# Minibinder mutations at the interface with RNA polymerase subunit sigma-24

The target is RNA polymerase subunit sigma-24 from the Parcubacteria group, possibly a single domain of it.

Target sequence: MGVGQDSFISYYEKYKDKIYLYFLYRVNFNRDTAEDLTSEVFLKALKSFENFDHNRSFQAWIYAIAHNHLVNYYRTAKREVELTENIFSTKEDIKKIEVNYELDLVLKEINGLEDSDKEILLMRFVDELTNPEIADLLDKEEGAIRTKISRSLDKLRKKLEK

Starting minibinder: GDDIEDELSELAKEILEALREFAELEKSNPGGNDDKLRGIASHIKKLKGNAEKALQDDDDDDDEEDFKKFIEILLMILEIALRRFESQ

A model of the two together, with the target as the first chain:
């Protein structure tokens, strides 16, 4: 067995479930779609593995591949869906937001956040990416990520207290 | 992350999934899925208890504090969901 193949297999086993969950939360919990996107990401990763800089985080690298793949998936399907809305509602239900249900009202308040705020919270608290990893992924400064997380949490808390 | 952050992340994932299932059942048949909603409400009460215990573990780690703030927000949403269920 080649050393590169053993190393990739170890990374695959470590990260396959994490990448699956990344997609699951971003494709309306469609398990078949999340499985397909996950397989496609790791195939892309395998094909590019010799170009992976082993002085850098594999986690940052594989999540960058997954994020770019998700963007292409929505562009190809001609879908432009807010990522947090996929977690809390279906695409069709977003247009018909009625105030008759308190949980739907809470989801509407979360929709008041920018898409980037919602994505940063998912990356930090669900995907467990570190602030430097999120900064690298989004091409932003770490301080800006820390500030955005703090402000997004404060916005949500204030909306829920009203 | 360390063991505490992993536990908080898993708790957050369970809360988000439970909230999603609750919202889906409410939309598909308002007031008509009592047994399934009662099961989710019981699970939500358990998640609320776990969240309250996690918030009592007062550690001065800044990263852990952000997780606790996120859990507090999820807890507020859980309380709204439970009140919605109980008021019907």
């Amino acid at each position: 067995m080649g050393v590169g193949q053993d190393s990739f297999i170890s990374y695959y086993e470590k990260y396959k479930d994490k990448i699956y969950l990344y997609f699951l939360y971003r494709v309306n919990f469609n398990r078949d779609t999340a499985e397909d996107l996950t397989s496609e990401v790791f195939l892309k990763a395998l094909k590019s593995f010799e170009n992976f800089d082993h002085n850098r985080s594999f986690q940052a690298w594989i999540y960058a591949i997954a994020h770019n793949h998700l963007v292409n998936y929505y562009r190809t399907a001609k879908r432009e869906v807010e990522l947090t809305e996929n977690i809390f509602s279906t695409k069709e239900d977003i247009k018909k937001i009625e105030v008759n249900y308190e949980l739907d009202l809470v989801l509407k308040e979360i929709n008041g956040l920018e898409d980037s705020d919602k994505e940063i919270l998912l990356m930090r608290f669900v995907d467990e990416l570190t602030n430097p990893e999120i900064a690298d992924l989004l091409d932003k400064e770490e301080g800006a990520i820390r500030t955005k997380i703090s402000r997004s949490l404060d916005k949500l808390r204030k909306k829920l207290e009203k | 992350g360390d063991d505490i952050e992993d536990e908080l992340s898993e708790l957050a994932k369970e809360i988000l999934e439970a909230l999603r299932e609750f919202a889906e059942l409410e939309k598909s048949n308002p007031g008509g899925n009592d047994d399934k909603l009662r099961g989710i409400a019981s699970h939500i009460k358990k998640l609320k208890g776990n969240a309250e215990k996690a918030l009592q573990d007062d550690d001065d780690d800044d990263d852990e504090e952000d997780f606790k703030k996120f859990i507090e927000i999820l807890l507020m949403i859980l309380e709204i969901a439970l009140r919605r269920f109980e008021s019907q």

All structures and outcomes here are computed predictions, not experimental measurements.

## Round 1: S9Q+L16Q+R84A

S9Q+L16Q+R84A ranks far worse than the starting design, which remains the baseline. Originally, binder Ser9 hydrogen-bonds to target Glu128 and the Phe125 backbone, Leu16 lies against target Tyr25 and Phe88, and Arg84 meets target Tyr101. The variant cannot be placed reliably, so its contacts are unknown and no single mutation can be blamed.

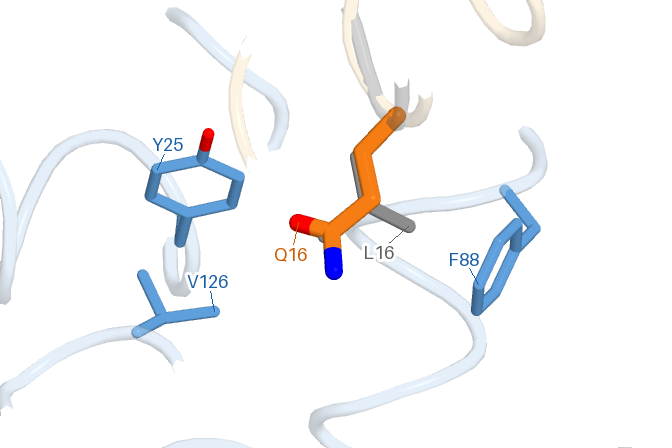
L16Q, overlaid on the earlier pose near target Tyr25, Phe88 and Val126, with the old side chain gray, the new orange and target residues blue. Here and below, any dashes link polar atoms that lie close in one sampled model; the discussion ignores those that don't recur across predictions.

## Round 2: R20H

R20H outperforms the baseline in silico and is carried forward. Arginine contacts target Phe29 and hydrogen-bonds to the Asn28 backbone; histidine gives up that bond and rests against both residues. Nearby on helix 1, binder Glu17 gains target Tyr25 and Phe29, while Leu16 loses Tyr25. A compact ring may fit this target loop better.

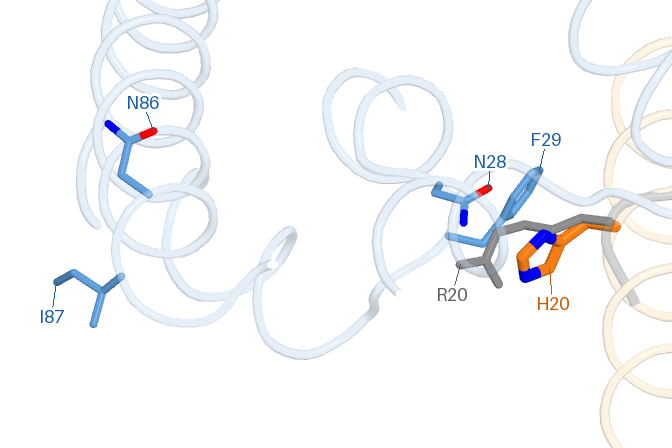
R20H beside target Asn28 and Phe29.

## Round 3: K27V

With K27V, predicted affinity is far lower, and lysine stays. In the baseline, binder Lys27 touches target Tyr101 and forms a salt bridge with Asp104. Valine keeps only the tyrosine contact, suggesting that the charge pair matters here.

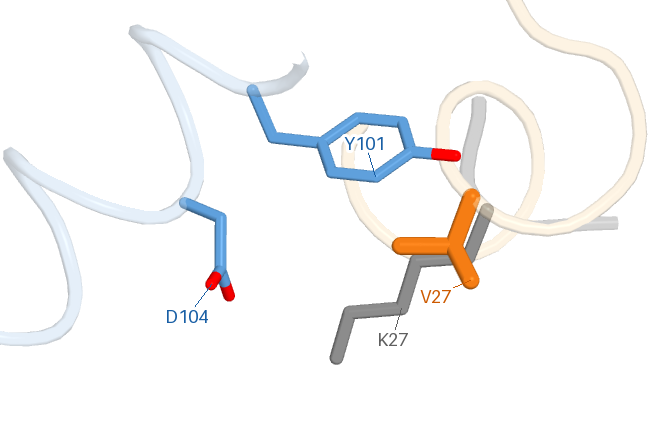
K27V beside target Tyr101 and Asp104.

## Round 4: E24H+D63Y

E24H+D63Y ranks about level with the baseline and is not kept. Neither residue at binder position 24 engages the target steadily. On helix 3, Tyr63 exchanges a salt bridge to target Arg146 for a glancing contact with Arg124. Other contacts also lapse, so the interface does not explain the unchanged ranking.

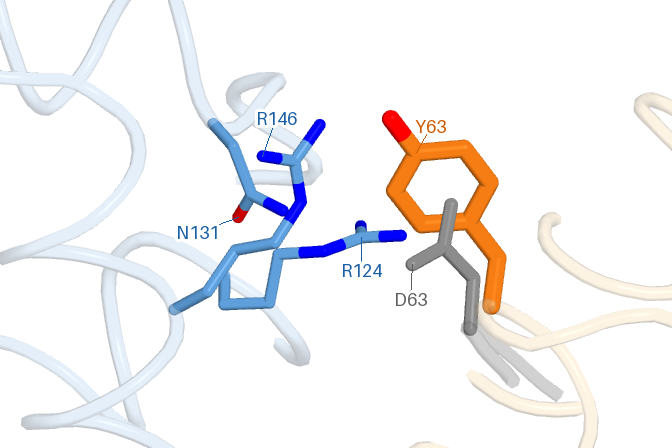
D63Y near target Arg124, Asn131 and Arg146.

## Round 5: K13W+E17N+M76F

K13W+E17N+M76F is predicted to bind far worse and is discarded. In the baseline, binder Lys13 lies along target Tyr25 and Val126 and pairs with Glu128, Glu17 hydrogen-bonds to target Tyr25, and Met76 meets target Leu160 and Glu161. No dependable arrangement emerges for the variant. Added bulk or lost polar interactions could be responsible.

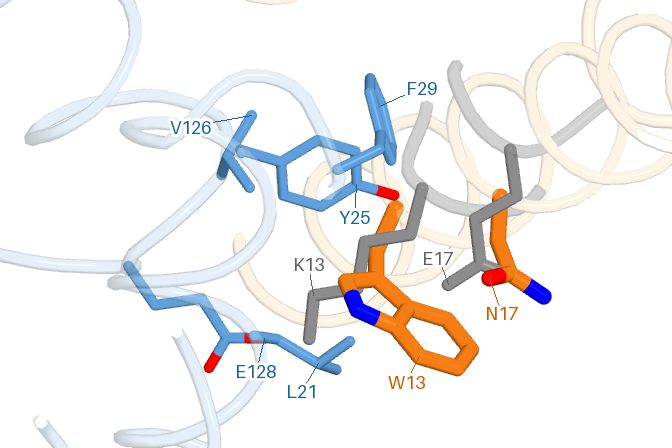
K13W+E17N near target Tyr25, Phe29, Val126 and Glu128.

## Round 6: D6R+I77L

D6R+I77L is expected to enhance affinity and becomes the baseline. Binder Asp6 sits near the like-charged target Glu128; arginine only grazes that residue but plausibly relieves repulsion. Leu77 keeps isoleucine's hydrophobic contacts with target Val106, Ile110 and Leu160. Either mutation could supply the gain.

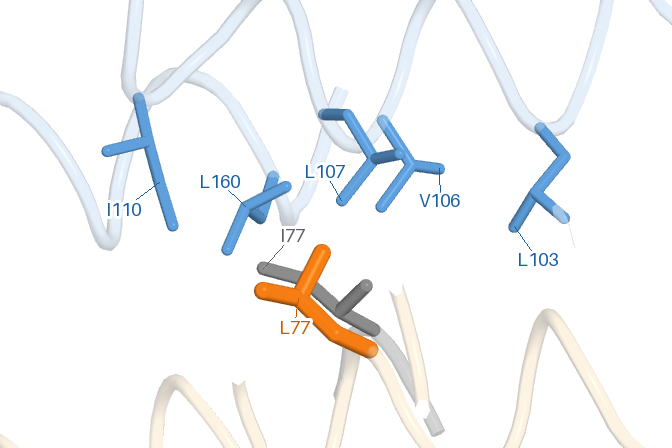
I77L among target Val106, Ile110 and Leu160.

## Round 7: F67W+L77W

F67W+L77W underperforms by a wide margin in silico, so the baseline stands. Binder Trp67 retains target Phe125 but loses Arg124, while Trp77 meets the same partners as leucine. The binder shifts, and its Ser9 loses hydrogen bonds to the target backbone at Phe125 and Val126. One or both indoles may be too large for this face of helix 3.

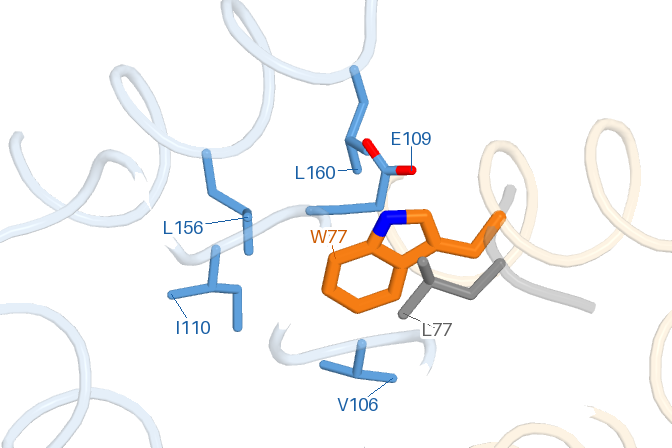
L77W among target Val106, Ile110 and Leu160.

## Round 8: K13R+E14Q+I80K

Predicted affinity is higher with K13R+E14Q+I80K, and all three are kept. Binder Arg13 preserves lysine's contacts and adds a hydrogen bond to the target Val126 backbone. Lys80 trades a nonpolar contact with target Val106 for a salt bridge to Glu109, while position 14 has no stable partner before or after. The new polar interactions may outweigh hydrogen bonds lost by binder Ser9, though their contributions cannot be separated.

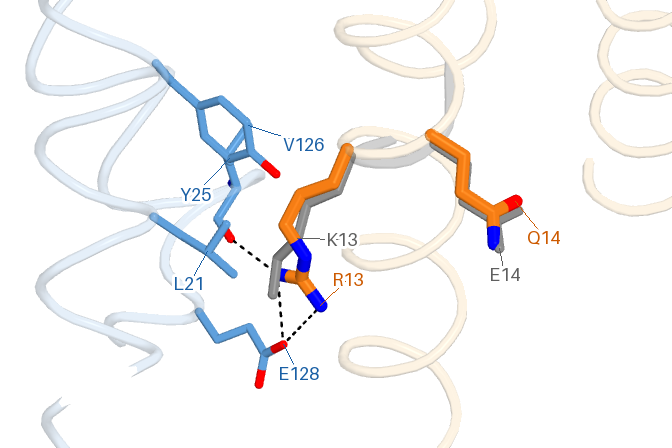
K13R+E14Q near target Tyr25, Val126 and Glu128.

## Round 9: D2A

D2A leaves predicted affinity essentially unchanged and is not adopted. At the start of binder helix 1, neither aspartate nor alanine makes a lasting target contact, which probably explains the indifference.

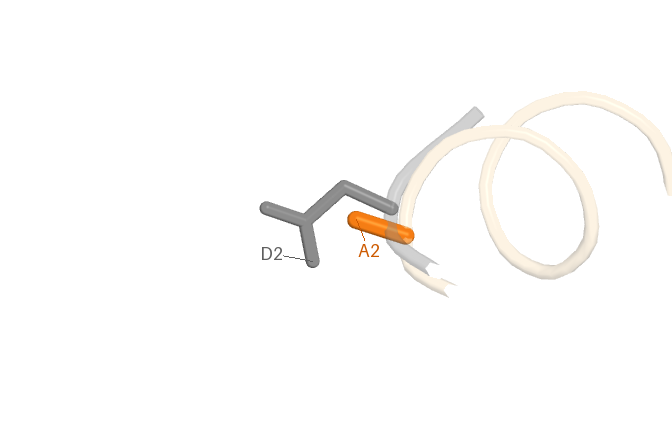
D2A, with no target residue close enough to draw.

## Round 10: F70Q+I73L

F70Q+I73L is expected to reduce affinity sharply and is dropped. In the baseline, binder Phe70 nestles against target Phe125 and Leu153, and Ile73 against target Leu153, Leu156 and Leu160. The variant has no trustworthy docked position. Polar glutamine in this hydrophobic patch is a likely cause, but altered branching at position 73 may contribute.

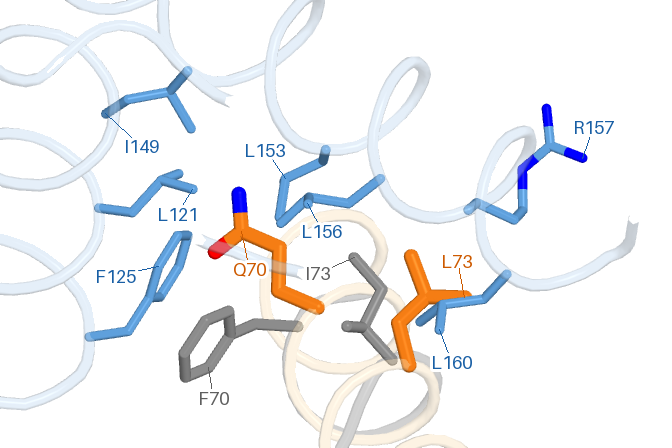
F70Q+I73L, overlaid on the earlier pose near target Phe125, Leu153, Leu156 and Leu160.

## Round 11: A12I

A12I performs much like the baseline in silico and is set aside. Alanine scarcely reaches target Phe125, whereas isoleucine sits against it, and binder Arg13 and Leu16 gain contacts with target Tyr25. These additions bring no clear predicted benefit.

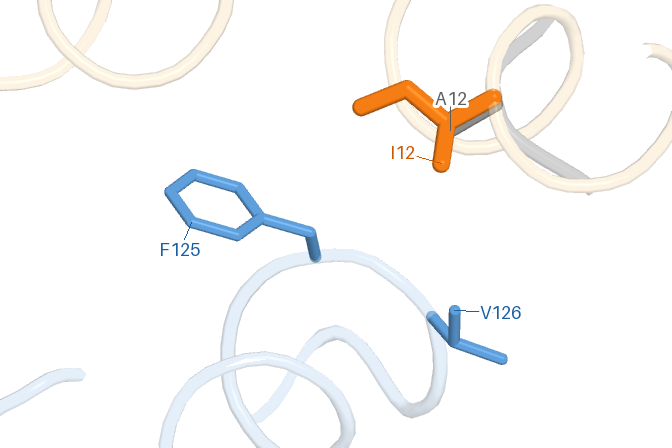
A12I beside target Phe125 and Val126.

## Round 12: A12I+E17M+S28Q

A12I+E17M+S28Q ranks better and becomes the baseline. Binder Ile12 again reaches target Phe125. Met17 gives up glutamate's interactions with target Tyr25 but stays against Phe29, and position 28 remains without a steady partner. Elsewhere, binder Phe70 gains target Ile110, and binder Arg13 and Leu16 again add contacts with Tyr25.

Since A12I alone is neutral, the gain appears to need at least one of its companions. Methionine is the more plausible, being a nonpolar chain beside an aromatic ring, but it is not tested alone.

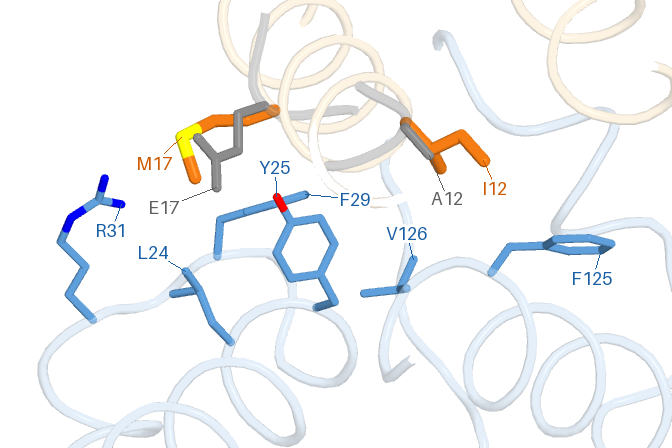
A12I+E17M near target Tyr25, Phe29 and Phe125.

## Round 13: E72D

With E72D, predicted affinity hardly moves, and glutamate stays. The shorter aspartate loses the salt bridge from binder position 72 to target Arg157, suggesting that this pair contributes little.

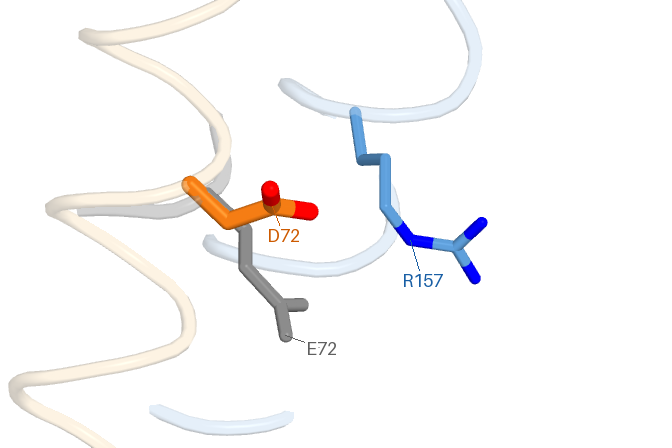
E72D near target Arg157.

## Round 14: E26M+D58E

E26M+D58E is predicted to bind about as well as the baseline and is not retained. Binder Met26 brushes target Leu103, where glutamate has no regular contact. Loop position 58 stays unengaged, so both sites seem peripheral.

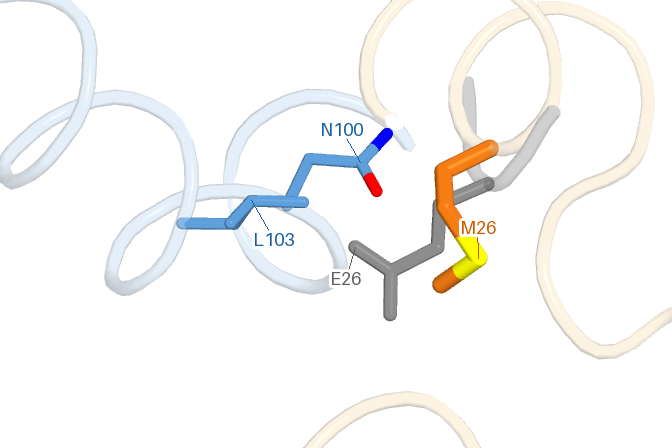
E26M near target Asn100 and Leu103.

## Round 15: R13Q+D66S

R13Q+D66S ranks worse, leaving the baseline in place. Binder Gln13 keeps arginine's backbone hydrogen bonds, but no longer lies against target Tyr25, and its link to target Glu128 changes from salt bridge to hydrogen bond. Ser66 retains target Phe125 but loses Leu153. The cost may reflect the missing charge pair, reduced packing by shorter side chains, or both.

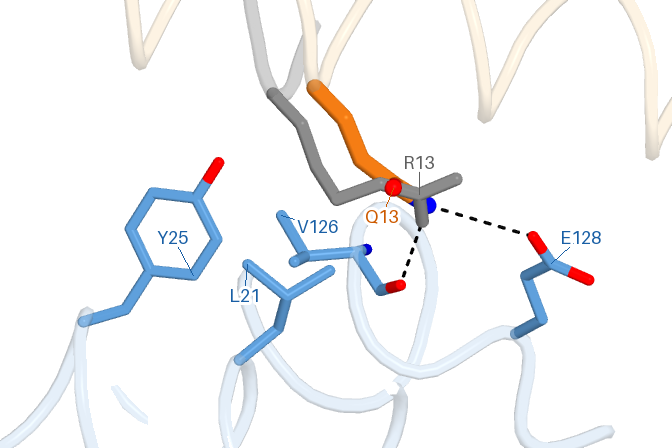
R13Q near target Tyr25, Val126 and Glu128.

## Round 16: E10K+K69D+R83K

E10K+K69D+R83K makes little difference in silico and is not carried forward. Binder position 69 swaps contact with target Leu153 for a salt bridge to Arg157, possibly an even trade. Positions 10 and 83 lack persistent target contacts in either form.

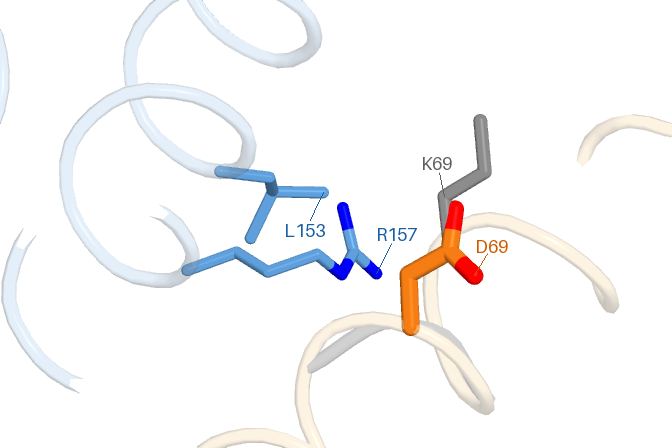
K69D near target Leu153 and Arg157.

## Round 17: R38K+D60A

R38K+D60A ranks about the same, and the baseline holds. Binder position 38 on helix 2 and loop position 60 have no consistent target partner before or after, in keeping with a neutral result.

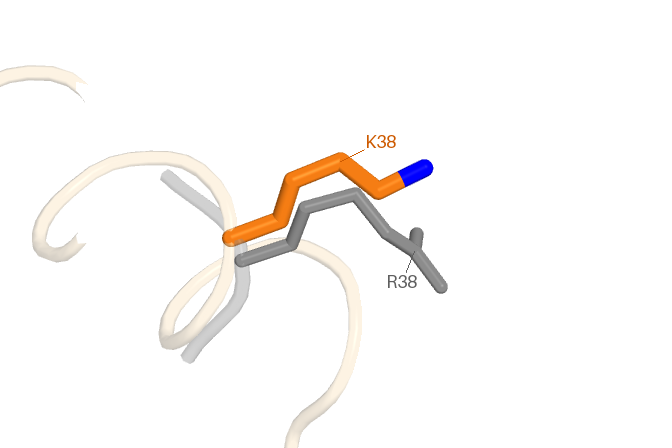
R38K, with no target residue close enough to draw.

## What the target wants from a binder

The best design comes from round 12 and ranks far better than the start, with a confidently predicted interface. It carries D6R+A12I+K13R+E14Q+E17M+R20H+S28Q+I77L+I80K.

Final sequence: GDDIERELSELIRQILMALHEFAELEKQNPGGNDDKLRGIASHIKKLKGNAEKALQDDDDDDDEEDFKKFIEILLMLLEKALRRFESQ

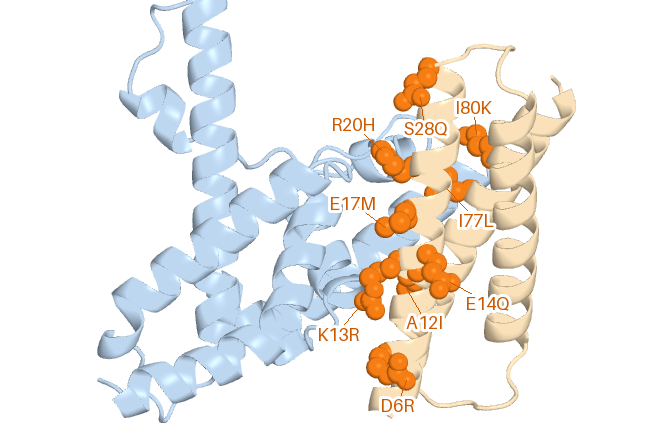
The final complex, with the target pale blue, the binder pale orange and side chains that differ from the start as orange spheres.

On binder helix 3, the predictions favor a hydrophobic face: Phe67, Phe70, Ile73, Met76 and Leu77 together cover target Ile110, Phe125, Leu153, Leu156 and Leu160. Lys80 belongs to a favored combination, although its salt bridge is not among the final contacts.

On helix 1, they favor histidine at position 20, the only gain isolated to one mutation. In the final model it meets target Asn28 and Phe29 and hydrogen-bonds to Asp104. Binder Ser9 and Arg13 bond to the target backbone at Phe125 and Val126, with arginine also complementing target Glu128. Nonpolar Ile12, Leu16 and Met17 lie against target Phe125, Tyr25 and Phe29, respectively.

The predictions disfavor valine in place of binder Lys27. With less certainty, because these mutations come in groups, they also disfavor glutamine at hydrophobic positions 16 and 70, tryptophan at 67 and 77, and an uncharged residue at 13. Mutations confined to sites away from the interface offer little predicted benefit.